# A nanobody against a TetR-family regulator: reading the interface

## The target and its site

The target is a transcriptional regulator of the TetR family, from Bacillota; the sequence below may be one domain of it. Proteins of this family bind DNA and typically act as repressors.

Target sequence: MRHKDENKNENIFNATIQLINEIGLAETSMSKIAKKAKVSASTIYVYFENKEDLLNKLYLNVKKMMTEAIFNNFDASLSLQEAFENSLRKFVEFTLANKDYFLFIEQFQNSPLLNKISRDEITDICEPLYSLFEKGKKQHVFKQVDTNLLAIFTLQPLMQFVKEHFNGTTTINEANLNKVIQMSWDAIKA

The site discussed here is mostly helical and runs from Lys116 to Asn148, with Asp146 in a loop. It is rich in acids: Asp120, Glu121, Asp124, Glu127 and Glu134 all belong to it. Lysines at 116, 135 and 138 break up the negative charge, and Ile117, Ile125 and Tyr130 add less polar surface.

The binder is a nanobody, numbered here sequentially along the chain rather than by an antibody scheme.

Starting design: QVQLVESGGGLVQPGGSLRLSCAASGFTFSNAIMNWYRQVPGQGLEWVTSINTKGSTKYADSVKGRFTVSRDNPKSTVSLQMNSLKPEDTGVYYCMARPTDPTLTAHWGQGTQVTVSS

Predicted complex (target, then binder):
């Protein structure tokens, strides 16, 4: 096993996600995280100033992992529609393989604890997605609306679909995933 | 008023080099991710490269190793050094700025023509 400092950060992050999913954001504290991660409180404060700092860094880490999973090995030969649909399919694949990360994203993305510095960093991390939307607008393949609206109509229904899978209301399969992806395309295409 | 002005395009023989420049004004340049795109006649708009607010770069596979993007934040410029040019690099090259604020739309330049031909 390789290891080192990176293992302590991952351990702290995993403990934090588990606690948030068990007891919620409000009840999660630095001391409870340290106990769950089996590290000292002083160890946590070497890496993180406070709970807000830890949560924002965790969110950036999870968003970076997700964006890399979706856009790593991007195939430049794909049409715009193929690139869009492939990105949505990879988003669902990531969330199905990483339930705890998805549930954290869903809870934290609209939290007042998400600070402005992290929001600016998120835009940088998500640049491949925003560039896809801007390319589509430049080529008049997508509706000529704010890119934020394209993101809302693409991502929010998909996040709800995944959430209903995890709470047992539905089961994602190839057929209904294809329908959701097609509906998302129809919502943003010109 | 936001402006992006590309320059440095032209006609060059295969194997040659060109350096494109994009001068930006009217926004906080250091808070934008800068991109180069190209439009090949009869084909779609193709992403070529990007450089983020921290100077980290990404390249399309078709240009990796031949093209180098850089930014000069004090001068509000982004540059594209293009080496070992091929006929398939022919197209209109656009500079594009994406502000880190997701509610702001991207800005595009007017483009500069690059033609790689004997």
């Amino acid at each position: 096993m390789r290891h080192k400092d990176e293992n302590k950060n991952e351990n702290i992050f995993n403990a934090t996600i588990q606690l948030i999913n068990e007891i919620g954001l409000a009840e999660t504290s630095m001391s409870k995280i340290a106990k769950k991660a089996k590290v000292s409180a002083s160890t946590i404060y070497v890496y993180f100033e406070n709970k807000e700092d830890l949560l924002n860094k965790l969110y950036l880490n999870v968003k970076k992992m997700m964006t890399e999973a979706i856009f790593n090995n991007f195939d430049a030969s794909l049409s715009l529609q193929e690139a869009f649909e492939n990105s949505l399919r990879k988003f669902v694949e990531f969330t199905l393989a990483n339930k705890d990360y998805f549930l954290f994203i869903e809870q934290f993305q609209n939290s007042p604890l998400l600070n402005k510095i992290s929001r600016d960093e998120i835009t940088d991390i998500c640049e491949p997605l925003y560039s896809l939307f801007e390319k589509g607008k430049k080529q008049h393949v997508f509706k000529q609306v704010d890119t934020n609206l394209l993101a809302i109509f693409t991502l929010q229904p998909l996040m709800q679909f995944v959430k209903e899978h995890f709470n047992g209301t539905t089961t994602i399969n190839e057929a209904n995933l294809n329908k959701v992806i097609q509906m998302s395309w129809d919502a943003i295409k010109a | 008023q936001v402006q992006l002005v590309e320059s440095g395009g032209g006609l060059v023989q295969p194997g040659g080099s060109l350096r494109l420049s994009c001068a930006a004004s009217g926004f906080t340049f250091s808070n934008a991710i800068m991109n180069w795109y190209r439009q090949v006649p009869g084909q779609g708009l193709e992403w070529v490269t990007s450089i983020n607010t921290k100077g980290s770069t990404k390249y399309a596979d078709s240009v990796k190793g031949r093209f180098t993007v850089s930014r000069d934040n004090p001068k509000s410029t982004v540059s594209l050094q293009m080496n070992s040019l091929k006929p398939e690099d022919t197209g209109v090259y656009y500079c594009m700025a994406r502000p880190t604020d997701p509610t702001l739309t991207a800005h595009w330049g007017q483009g500069t023509q690059v033609t790689v031909s004997s």

Structures and verdicts alike are computed: whether a design counts as a stronger or weaker binder is judged from its predicted complex, not from an experiment. The model of the starting design does not settle on one way of binding, so its residues cannot be assigned contacts. It serves as the first reference.

## CDR1 and CDR2: positions 33 and 52

The first design carries I33L, in CDR1. It swaps one greasy side chain for another of the same size, and what Ile33 touches in the reference is unknown. Computed binding goes down, and the reference stays. The new model is no more settled than the old one, so the contacts offer no explanation. All that can be said is that a change of shape alone, with no change in polarity, brings no gain here.

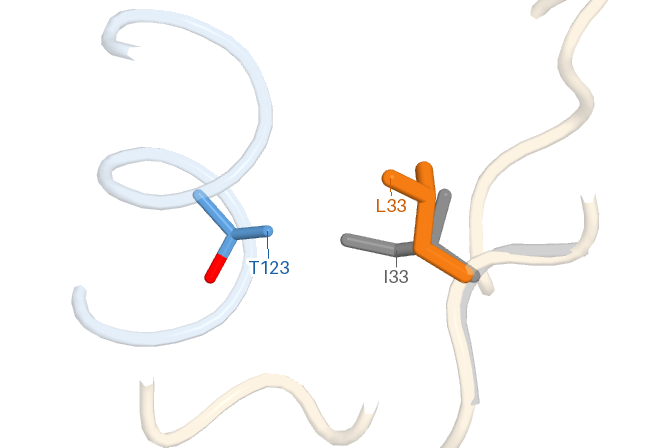
I33L in close-up, with the old side chain gray, the new one orange and the target's Thr123 blue, the old binder being laid onto the new pose. Each close-up shows one of several predicted models, with close polar atoms joined by dashes; the text goes by what most predictions agree on, which may be fewer bonds.

The next design tests N52K in CDR2, replacing a neutral polar side chain with a longer, positively charged one. Again the reference gives no reliable contacts for the old residue. The mutation is predicted to be harmful, and the reference is kept. A lysine might look like a natural partner for so acidic a surface, but no dependable contact appears in the model, and the reason for the drop stays open.

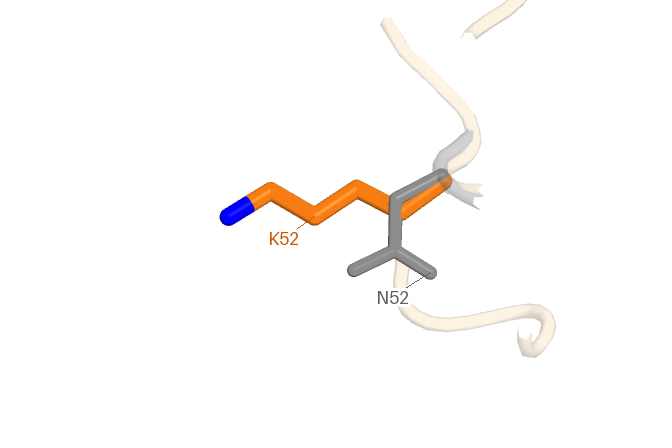
N52K in close-up, the old binder laid onto the new pose, with no target residue close enough to be drawn.

## CDR3: positions 96, 102 and 104

Two CDR3 mutations come together in the next design: M96N, which trades a greasy side chain for a polar one, and P102M, which replaces a rigid proline with a flexible, greasy residue. Neither old residue has a known contact. The pair is expected to be a weaker binder than the reference, which therefore stays. With no settled pose, the model cannot say which of the two mutations matters.

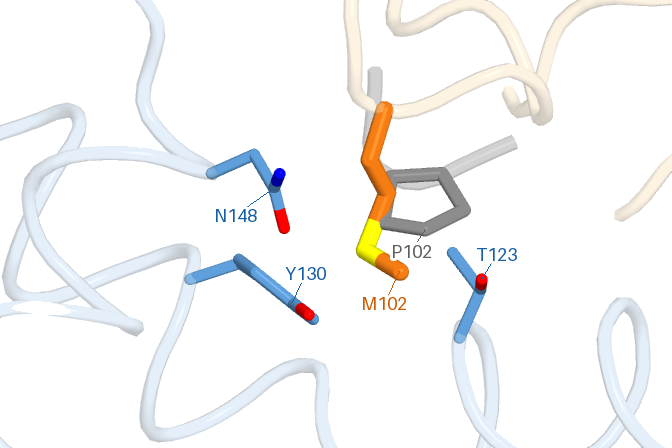
P102M in close-up, with the target's Thr123, Tyr130 and Asn148.

P102M is then made alone, on the same reference, with Met96 left in place. This single mutation is predicted to stabilize the complex by a large margin, and the design becomes the new reference. The pose now settles, and the backbone of Met102 makes a hydrogen bond to the target's Asn148. Proline's ring restricts the backbone, so its removal probably helps the loop to fit. Since P102M does well alone and poorly beside M96N, Asn96 looks like the unfavorable partner in the previous design.

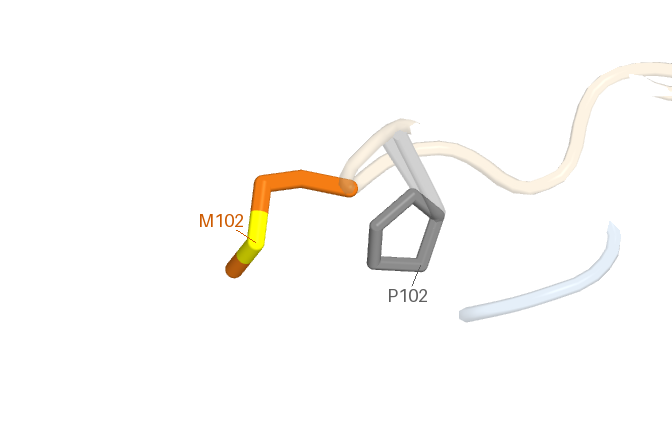
P102M in close-up, the old binder laid onto the new pose, with no target residue close enough to be drawn.

Attention moves to Leu104, also in CDR3, which in the new reference packs against the target's Tyr130, Thr147 and Asn148. The mutation L104S puts a small polar side chain there. It is predicted to be severely harmful, and the reference does not change. The settled pose is lost, and with it any contact that could be assigned to Ser104. Serine probably has too little greasy surface to replace leucine against Tyr130 and its neighbors.

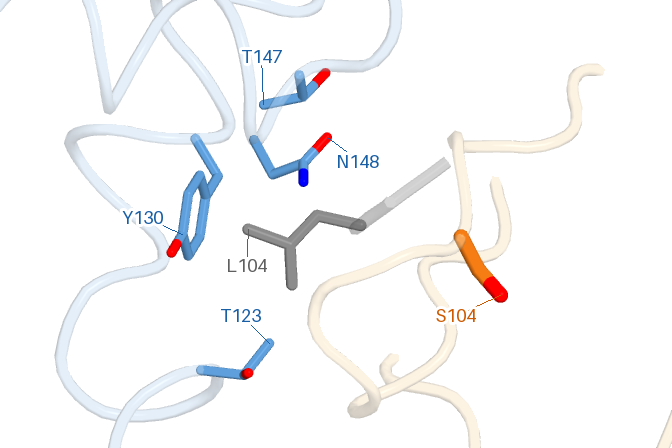
L104S in close-up, with the target's Thr123, Tyr130, Thr147 and Asn148.

## CDR2 meets CDR3: positions 58, 99 and 103

The next design combines K58V in CDR2 with T103Q in CDR3. In the reference, Lys58 forms a salt bridge with the target's Asp124, hydrogen-bonds to that residue's backbone and packs on it. Thr103 packs on Asp146 and shares a backbone-to-backbone hydrogen bond with Asn148. Computed binding goes down sharply, and the reference stays. Neither new residue has a dependable contact in the model, and the pair alone does not show which mutation is to blame.

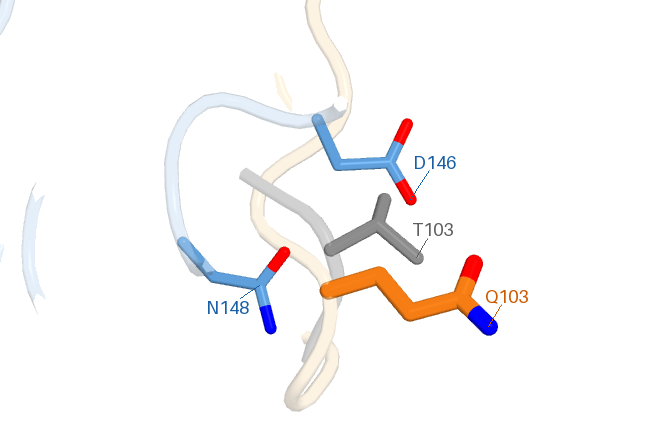
T103Q in close-up, with the target's Asp146 and Asn148.

K58V on its own separates the two. Thr103 is back, and the only thing lost is Lys58 with its charge and its hold on Asp124. The complex is again predicted to be strongly destabilized, so the reference is unchanged. Val58 alone is enough to unsettle the pose. Valine is short, uncharged and unable to hydrogen-bond through its side chain, which probably leaves Asp124 without a partner.

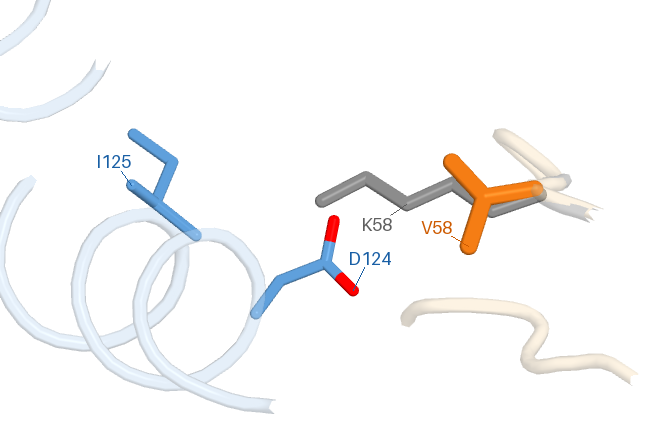
K58V in close-up, the variant laid onto the earlier design's pose, with the target's Asp124 and Ile125.

T103Q returns in the next design, this time beside P99L and with Lys58 intact. Pro99 has no lasting contact with the target, while Thr103 makes the contacts to Asp146 and Asn148 already described. This design is expected to be a far stronger binder, and it becomes the reference. Gln103 keeps both of threonine's contacts, and Leu99, like the proline before it, touches nothing consistently. The changes lie around them: Arg98 and Leu104 now pack on Thr123 and Trp108 on Lys138, while Thr105 loses a hydrogen bond to Asp146. A better-placed CDR3 is a fair guess, but the credit cannot be divided between the two mutations.

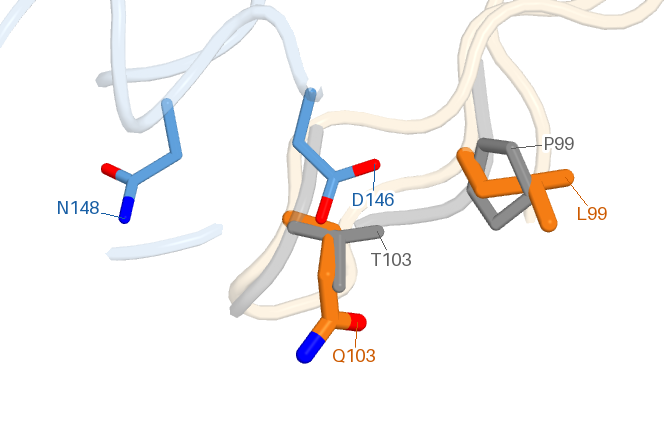
T103Q and P99L in close-up, with the target's Asp146 and Asn148.

## The acidic helices: positions 33, 54, 56, 58 and 100

I33N and K58R come next, together. Ile33 packs on the target's Thr123 and Asp124, and Lys58 holds Asp124 by salt bridge and hydrogen bond. Computed binding goes up plainly, and this design is the new reference. The side chain of Asn33 hydrogen-bonds to the backbone of Asp120, while Arg58 keeps lysine's bonds and also packs on Asp124 and Ile125. Elsewhere, Asn35 packs on Glu127, Leu45 packs on Glu134, and the backbone of Gln43 hydrogen-bonds to Lys135; some packing by Arg98, Leu104 and Trp108 is lost. Polar and positive side chains plausibly suit this acidic surface, though the two mutations are not tested apart.

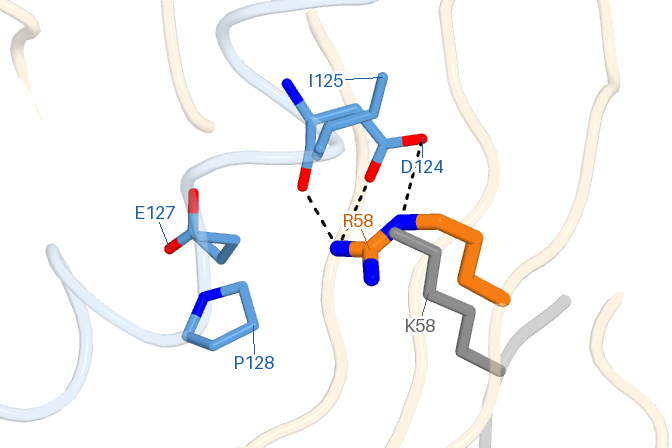
K58R in close-up, with the target's Asp124, Ile125, Glu127 and Pro128.

The following design takes position 58 back with R58K and adds T100V in CDR3. Arg58 has the contacts just listed; Thr100 hydrogen-bonds to the target's Lys116 and Asp120 and packs on Asp120 and Thr123. The pair is predicted to be very harmful, and the reference holds. Lys58 retains the salt bridge and hydrogen bond but not the packing, and Val100 only packs on Asp120. Framework contacts from Gln43, Leu45 and Trp47 also go. Lysine serves at 58 in an earlier reference, so the loss of threonine's hydrogen bonds may weigh more, but no design isolates it.

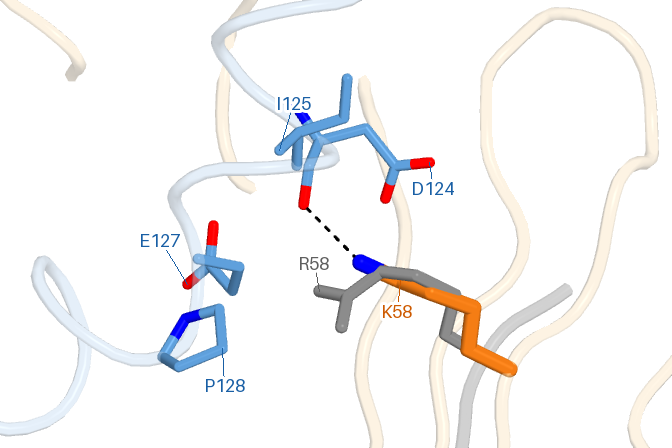
R58K in close-up, with the target's Asp124, Ile125, Glu127 and Pro128.

S56D and R58Y, both in CDR2, are paired next. Ser56 only grazes Asp124, whereas Arg58 bonds to it and packs on it and Ile125. Together the mutations are predicted to be harmless: computed binding stays about level, and the reference is not replaced. Tyr58 gives up the salt bridge and hydrogen bond but still packs on Asp124 and Ile125, and Trp47 gains packing on Pro128. Asp56 sits near Glu121, a like charge. Tyrosine's broad aromatic ring probably makes up for some of the lost charge pairing.

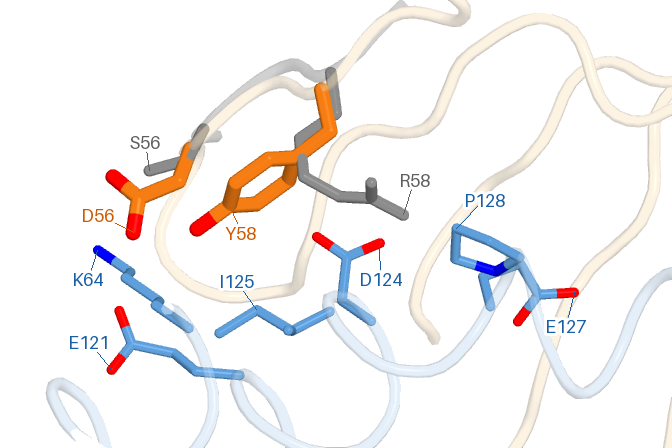
R58Y and S56D in close-up, with the target's Lys64, Glu121, Asp124, Ile125, Glu127 and Pro128.

The next pair is N33L and T100E. Asn33 holds the backbone of Asp120, and Thr100 bonds to Lys116 and Asp120. The design is expected to be a weaker binder, so the reference remains. Leu33 packs on Thr123 and Asp124 but has no hydrogen bond to offer. Glu100 packs on Arg119 and Asp120, and Thr53 loses its contacts with Asp120. Placing a negative charge beside Asp120 is probably unfavorable, though Leu33 may share the blame.

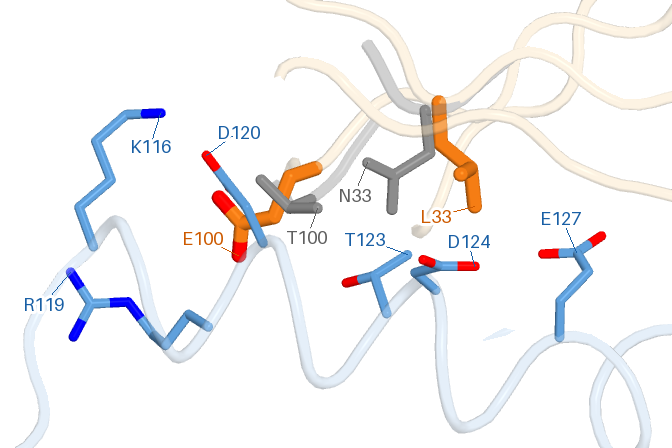
T100E and N33L in close-up, with the target's Lys116, Arg119, Asp120, Thr123, Asp124 and Glu127.

## Arginines, leucine and the edge of CDR2: positions 33, 54, 58, 98 and 104

R58P is now joined by R98Y, so both arginines leave at once. Arg58 binds Asp124; Arg98, in CDR3, packs on Thr123 and forms salt bridges with Glu127 and Glu134. The complex is predicted to be greatly destabilized, and the reference stays. No settled contact remains at either position. Losing two positive charges facing three acids is a likely cause, with the share of each unknown.

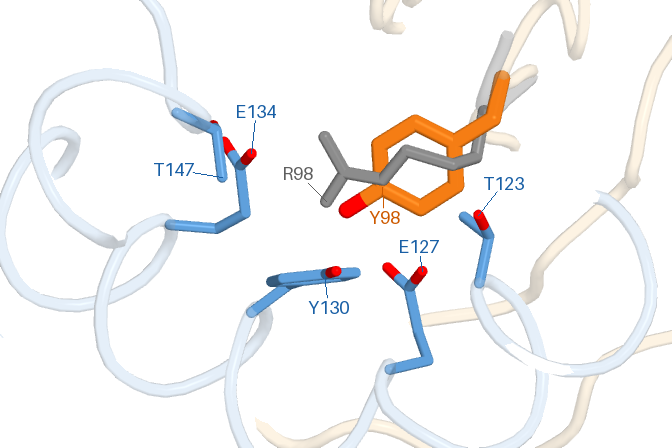
R98Y in close-up, the variant laid onto the earlier design's pose, with the target's Thr123, Glu127, Tyr130, Glu134 and Thr147.

N33S and K54L follow. Asn33 hydrogen-bonds to the backbone of Asp120, and Lys54, in CDR2, packs on Ile117. Computed binding goes down a long way, leaving the reference in place. Ser33 merely brushes Asp124, and Leu54 has only marginal contact with Ile117 and Glu121. Asn52 exchanges its hydrogen bond to Asp124 for one to Glu121, and Thr53 no longer packs on Asp120. Serine's shorter side chain may fail to replace asparagine's bond, but the two effects cannot be separated.

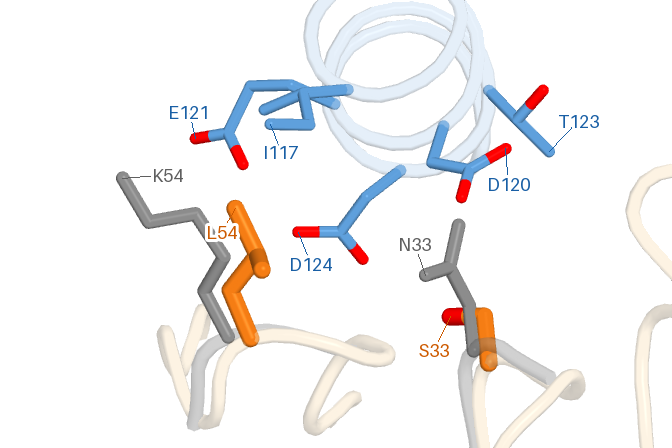
N33S and K54L in close-up, with the target's Ile117, Asp120, Glu121, Thr123 and Asp124.

Another design joins R98K to L104G, both in CDR3. Arg98 makes the salt bridges to Glu127 and Glu134, and Leu104 packs on Tyr130 and Asn148. This pair, too, is predicted to be strongly harmful, and the reference is retained. The pose no longer settles. Lysine keeps the positive charge, whereas glycine removes the whole greasy side chain, so the loss at 104 is a likely contributor; L104S alone fares just as badly in an earlier reference.

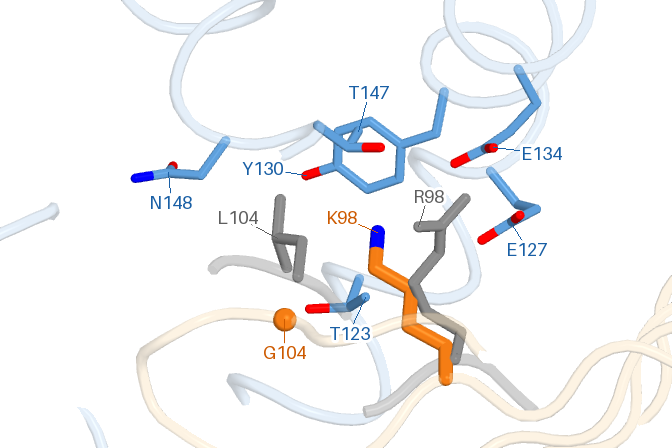
R98K and L104G in close-up, the variant laid onto the earlier design's pose, with the target's Thr123, Glu127, Tyr130, Glu134, Thr147 and Asn148.

## The complete interface

The best design overall is the one that brings in I33N and K58R on top of P102M, P99L and T103Q. It is predicted to bind far more strongly than the starting design.

Final design: QVQLVESGGGLVQPGGSLRLSCAASGFTFSNANMNWYRQVPGQGLEWVTSINTKGSTRYADSVKGRFTVSRDNPKSTVSLQMNSLKPEDTGVYYCMARLTDMQLTAHWGQGTQVTVSS

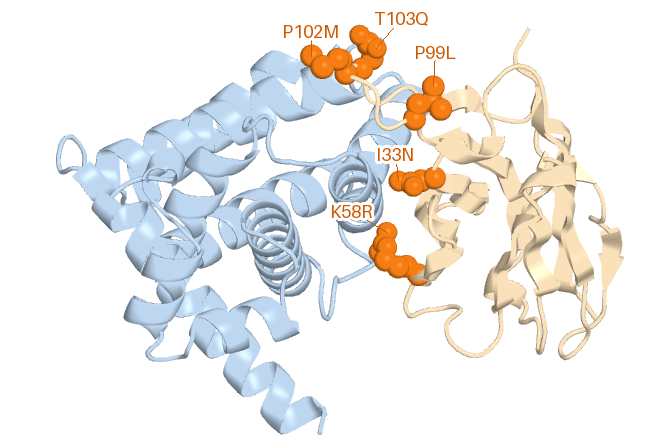
The whole final complex, with the target pale blue, the binder pale orange and the side chains that differ from the start shown as orange spheres.

## What this target wants from a binder

The predictions favor a binder that answers the acidic helices with positive and polar side chains and anchors CDR3 with a greasy one. Position 58 needs a side chain that can reach Asp124 and Ile125: arginine and lysine both serve, tyrosine holds level when paired with S56D, and valine alone is very harmful. Proline also fails there, though only alongside R98Y. At 98, arginine pairs with Glu127 and Glu134; its replacements are tested only in company.

Position 104 calls for leucine against Tyr130 and Asn148, and small residues are best avoided. Position 102 is better without proline; its contact with Asn148 comes from the backbone, so methionine itself may not be essential. Gln103 and Leu99 are favored as a pair.

Asparagine at 33 and threonine at 100 suit the polar surface around Asp120, although the evidence comes from combined mutations. An added acid near Asp120 is a risk, while one at 56 appears tolerable beside Tyr58. Positive charge is no cure-all either, as N52K shows. The framework helps too, with Tyr37, Leu45, Trp47 and Trp108 lying along Glu127 and Glu134, so mutations are best judged by whether they keep that whole surface engaged.